# Mutating a minibinder against a Chloroflexota MoaD/ThiS family protein

Target sequence: MKLRVEFLGLSRRLAQTKESLVEVGDRATLRSVIRHLAVQYPALVGLVIVPETFDLVSSYMINIDGRRAVTDLDQPAQDGQRLILMFVEAGG

Starting binder, 91 residues: PPNLTGEERERLRQARIGLREHKYLVYKTLEMATKSPEGFAKYIKKMLNMYAKYGKYFTPLIQEEVEDQIKFFASMSDDKDVKKLLKEVIG

The site spans target strand residues, including M61, A69, M86 and F87, the loop at D65 and G66, and a helix bearing L10, R12 and R13. The binder meets it with helices 1 and 3. Structures and binding outcomes here are all computed, not measured. Residues belong to the binder unless marked as the target's.

## Step 1: F40Y

F40, in helix 2, has no consistent target contact. Should F40Y be adopted, the target is predicted to be held about equally tightly. The tyrosine hydrogen-bonds to the backbone of target G66 and F73 gains packing, but H22, T34 and V66 lose theirs, perhaps cancelling the benefit. The starting binder remains the working design.

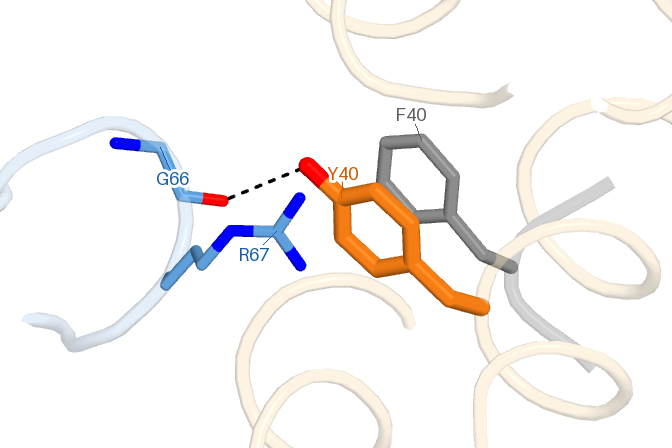
F40Y beside target G66 and R67, with the old side chain gray, the new one orange and target residues blue. Only one of the repeated predictions is pictured each time, with dashes for its possible hydrogen bonds; the discussion ignores those that don't recur across predictions.

## Step 2: L30K

L30, in helix 1, nestles against target M61, N63, G66, R67 and A69. If L30K is made, the binder is expected to bind far worse. No reliable complex emerges, probably because burying a charge in this patch is costly. L30 stays.

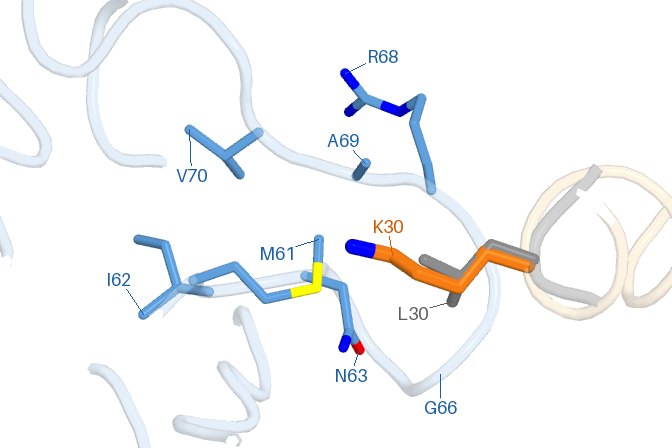
L30K overlaid on the earlier pose, near target M61, N63, G66 and A69.

## Step 3: L19Y/L61M

L19 in helix 1 touches target E89, and L61 in helix 3 touches target L10. Swapping in L19Y/L61M leaves a much weaker predicted binder. Its placement is uncertain, so contacts cannot show whether the bulkier ring or the more flexible methionine is responsible. Both are dropped.

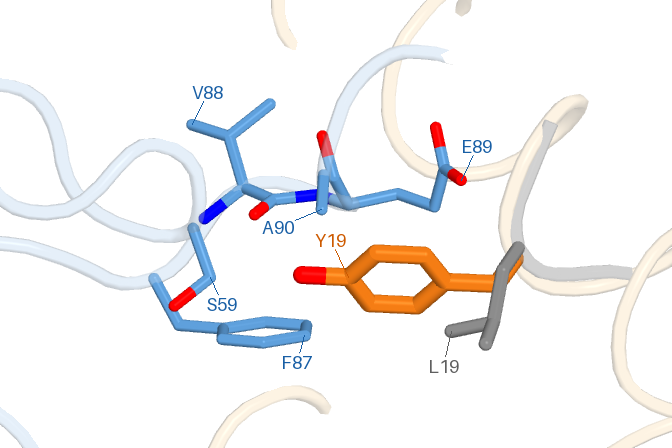
L19Y superimposed on the earlier pose, near target F87, V88 and E89.

## Step 4: M76R

M76, in helix 3, rests against target G66. The computed outcome of M76R is a more stable complex. Arginine forms a salt bridge with target D65 and a hydrogen bond to its backbone, so a long, positive side chain appears to suit this acidic loop. M76R joins the working design.

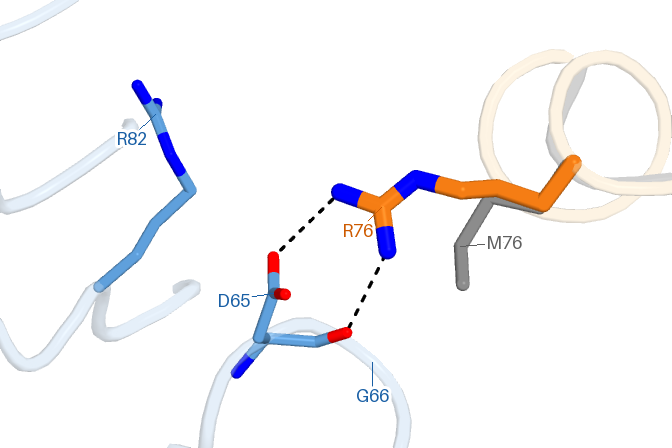
M76R with target D65, G66 and R82.

## Step 5: L30Q/D68Q

L30 covers the patch around target M61, while D68 in helix 3 bonds to the backbone of target G9 and pairs with target R12. When L30Q/D68Q enters the working design, predicted binding declines sharply. No dependable pose results. One glutamine makes a hydrophobic contact polar and the other removes a salt bridge's negative charge; either could be responsible. Neither is kept.

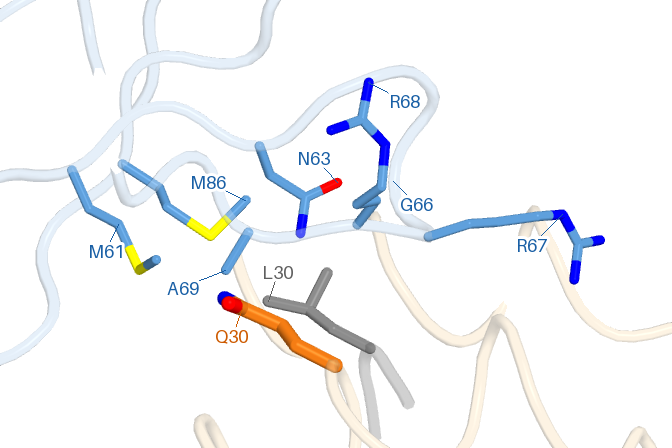
L30Q among target M61, N63, G66 and A69.

## Step 6: Y27F/L30V

Y27, in helix 1, lies against target M61 and A69, which L30 also touches. Should Y27F/L30V be adopted, the target is expected to be held far more weakly. The binder finds no convincing position. Valine may be too short to fill leucine's space, though the missing tyrosine hydroxyl could also matter. The pair is discarded.

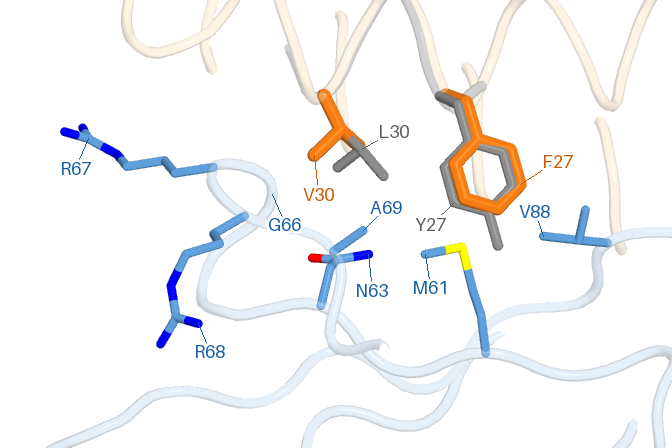
Y27F/L30V with target M61, N63, A69 and V88.

## Step 7: F73L/R76Y

In helix 3, F73 contacts target M86 and R76 pairs with target D65. If F73L/R76Y is made, modelled binding is far worse. The arrangement of the complex becomes uncertain. Leucine offers less packing surface and tyrosine cannot keep the salt bridge, so both may contribute. F73 and R76 remain.

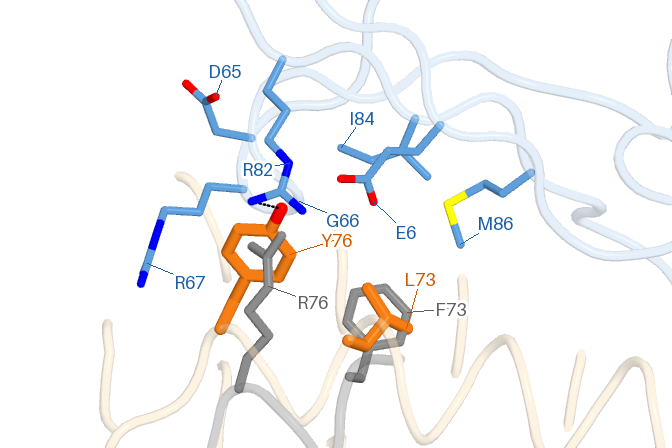
F73L/R76Y near target D65, G66, I84 and M86.

## Step 8: V26I

V26, in helix 1, only grazes target M61, M86 and V88. Swapping in V26I leaves a binder predicted to be about as good. Isoleucine makes the same glancing contacts, suggesting its extra carbon adds little. Elsewhere, R76 gains a salt bridge with target E6 and V66 loses contact with target F87. V26 is retained.

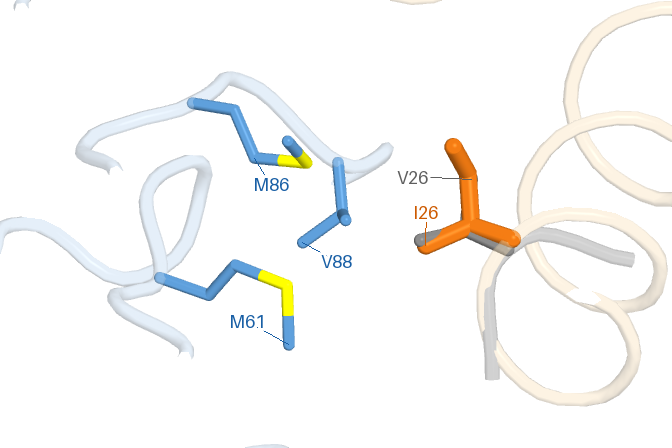
V26I facing target M61, M86 and V88.

## Step 9: K23H/A41S

K23 in helix 1 leans on target V88, while A41 in helix 2 makes no lasting contact. The predicted outcome of K23H/A41S is a stabilized complex. Histidine still meets target V88 and serine gains no partner, so the contacts neither explain the improvement nor single out a mutation. Both are carried forward.

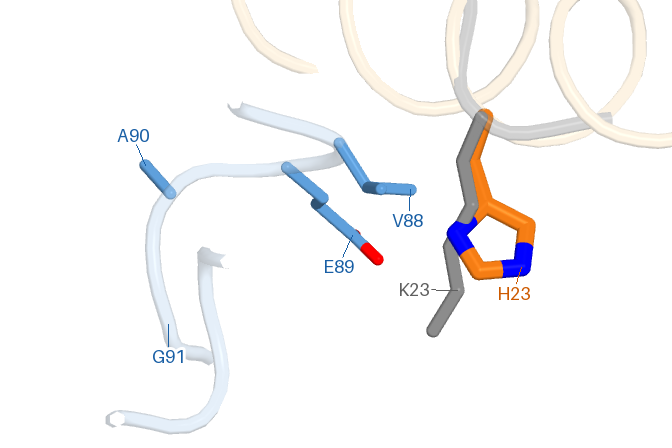
K23H alongside target V88, E89, A90 and G91.

## Step 10: H22D

H22, in helix 1, sits against target F87. When H22D is introduced into the working design, computed binding falls steeply. No trustworthy pose remains. A short, negative side chain is probably a poor substitute for a ring against this aromatic surface. H22 stays.

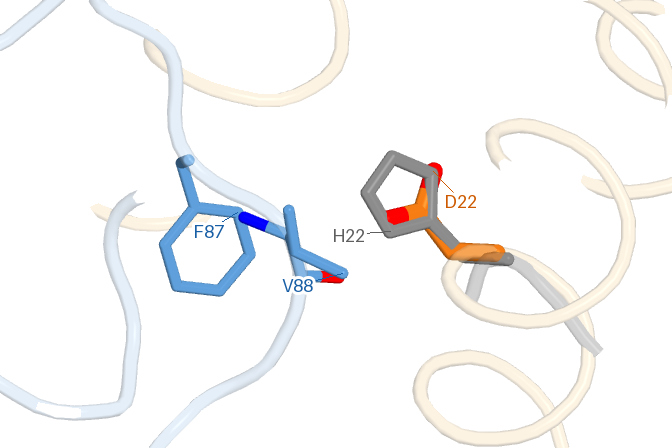
H22D placed on the earlier pose, beside target F87 and V88.

## Step 11: F72Y

F72, in helix 3, contacts target E6, L8, G66, I84 and M86. Should F72Y be adopted, the target is predicted to be held more weakly. Tyrosine keeps these contacts except target E6, and R76 now lies near the like charge of target R67. That repulsion, or a hydroxyl in largely nonpolar surroundings, may explain the loss. F72 is kept.

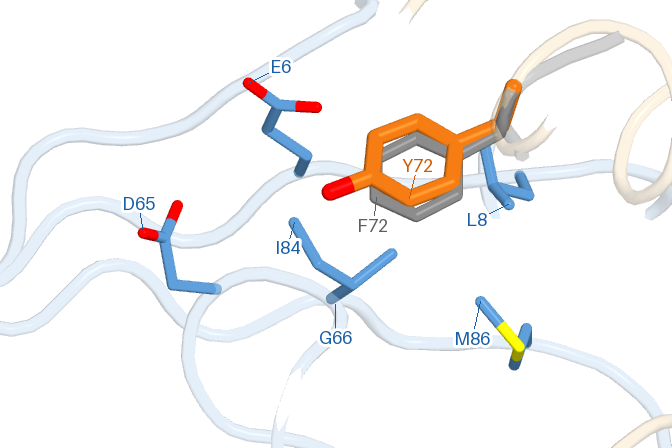
F72Y among target E6, L8, G66, I84 and M86.

## Step 12: E65I

E65, in helix 3, touches target G9, L10, Y60 and F87, hydrogen-bonding to the target's Y60 and L10 backbone. If E65I is made, the binder is expected to bind worse. Isoleucine retains only the packing against target G9 and F87. Nearby, Q69 gains contacts, L61 changes partner, and H22 and E64 lose packing. The missing hydrogen bonds are the likely cost, and E65 remains.

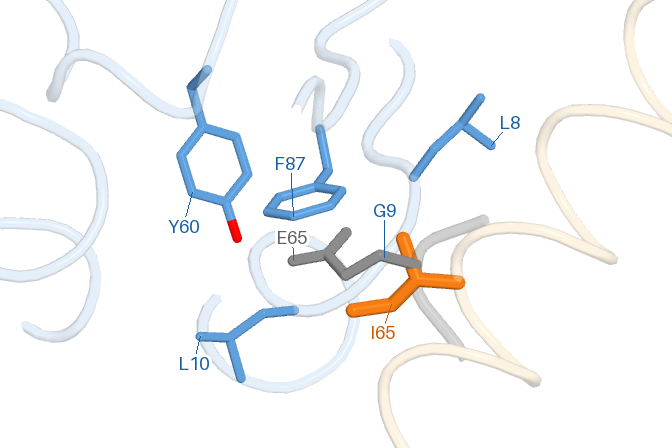
E65I with target G9, L10, Y60 and F87.

## Step 13: R76H

R76 holds target D65 through a salt bridge and a backbone hydrogen bond, although positive target R82 is close. Swapping in R76H leaves a far weaker predicted binder, with no well-defined placement. Histidine, shorter and mostly neutral, probably cannot keep those bonds. Since the original methionine supports a pose without them, the ring may also fit poorly. R76 stays.

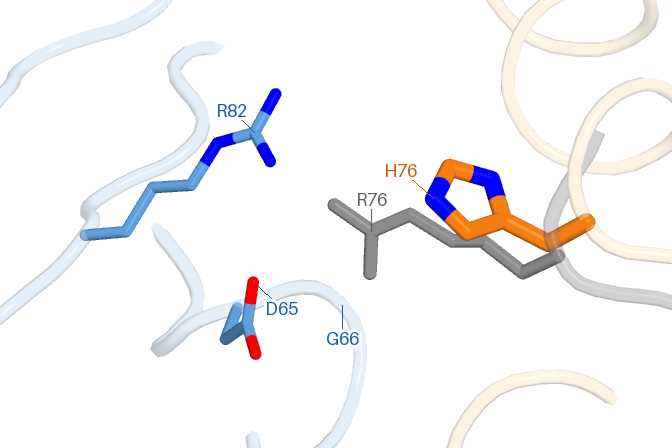
R76H near target D65, G66 and R82.

## Step 14: L30F/D68I

L30 occupies the patch between target M61 and A69, and D68 engages target G9 and R12. The modelled outcome of L30F/D68I is a greatly destabilized complex, whose geometry is unresolved. Phenylalanine may crowd the patch, while isoleucine cannot make aspartate's polar bonds; the two effects are not separated. Neither mutation is adopted.

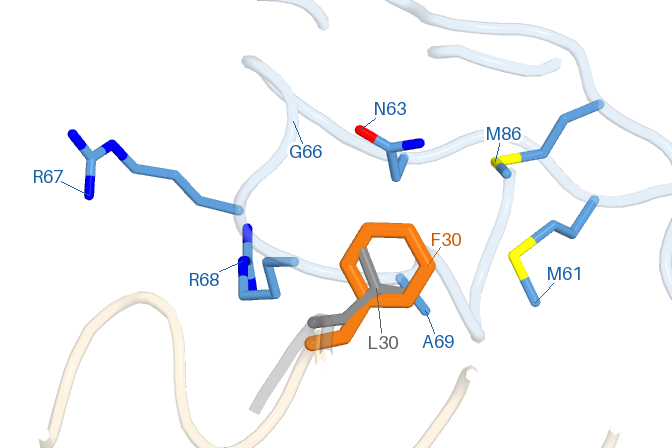
L30F amid target M61, N63, G66 and A69.

## Step 15: T29I/P60E

Neither T29 in helix 1 nor P60 in helix 3 touches the target consistently. When T29I/P60E is introduced, predicted binding improves. The new residues also lack regular partners, and L61, E64 and D68 lose some packing, so contacts do not account for the gain. An effect on the binder's own helices is possible. Both join the working design.

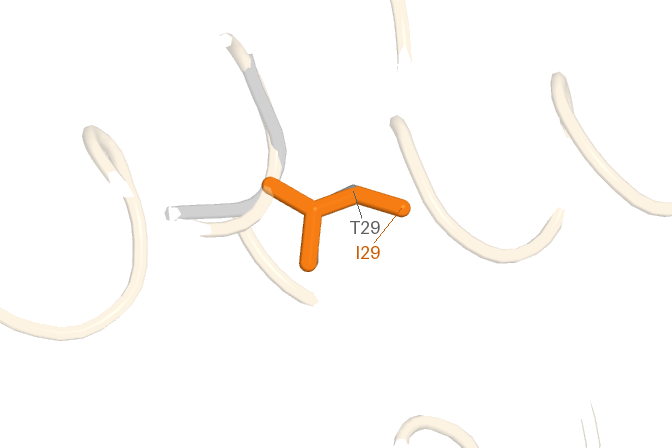
T29I, with no target residue near enough to draw.

## Step 16: Q69V

Q69, in helix 3, touches target M86 and hydrogen-bonds to the backbone of target F87. Should Q69V be adopted, the target is predicted to be held more tightly. Valine fits against both residues, and H22 now bonds to that backbone. L30 and D68 gain packing, while V26 loses some. Adding nonpolar contact while the backbone keeps a partner plausibly explains the gain. Q69V is kept.

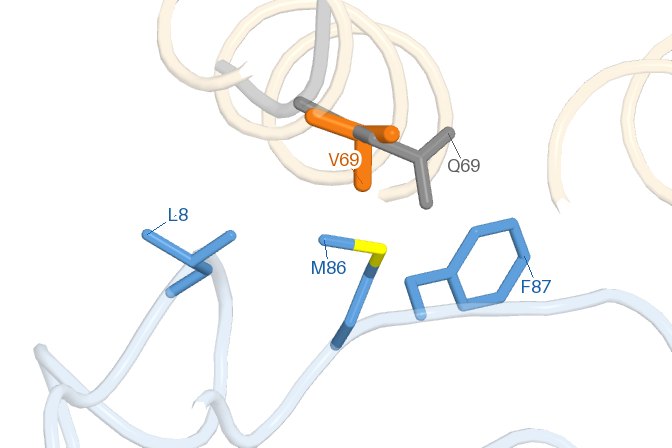
Q69V against target L8, M86 and F87.

## The resulting design: K23H/T29I/A41S/P60E/Q69V/M76R

The best design overall has a confidently modelled interface and is predicted to bind far better than the starting binder.

Final sequence: PPNLTGEERERLRQARIGLREHHYLVYKILEMATKSPEGFSKYIKKMLNMYAKYGKYFTELIQEEVEDVIKFFASRSDDKDVKKLLKEVIG

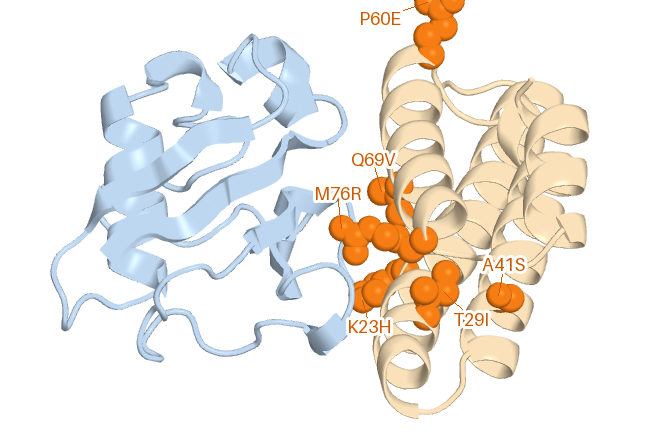
The whole final complex, with the target pale blue, the binder pale orange and side chains changed from the start as orange spheres.

## What this target wants from a binder

The predictions favor a closely fitted, largely nonpolar center: leucine at binder position 30 against target M61 and A69, phenylalanine at 72 against target L8, I84 and M86, and valine at 69 against target M86 and F87. Histidine at 22 supplies both packing and a backbone hydrogen bond at target F87.

Around that center, they favor matched polar partners: arginine at 76 for target D65, and glutamate at 65 for the target's Y60 and L10 backbone. D68, paired with target R12, also looks worth keeping, as do Y27 and F73, although none is mutated alone. K23H/A41S and T29I/P60E are supported only as pairs, for reasons the contacts leave open.

The predictions argue against lysine at 30, aspartate at 22, a hydroxyl on the ring at 72, isoleucine at 65 and histidine at 76. Polar, smaller or larger replacements at 30 and tyrosine at 76 look risky too, on evidence from paired mutations.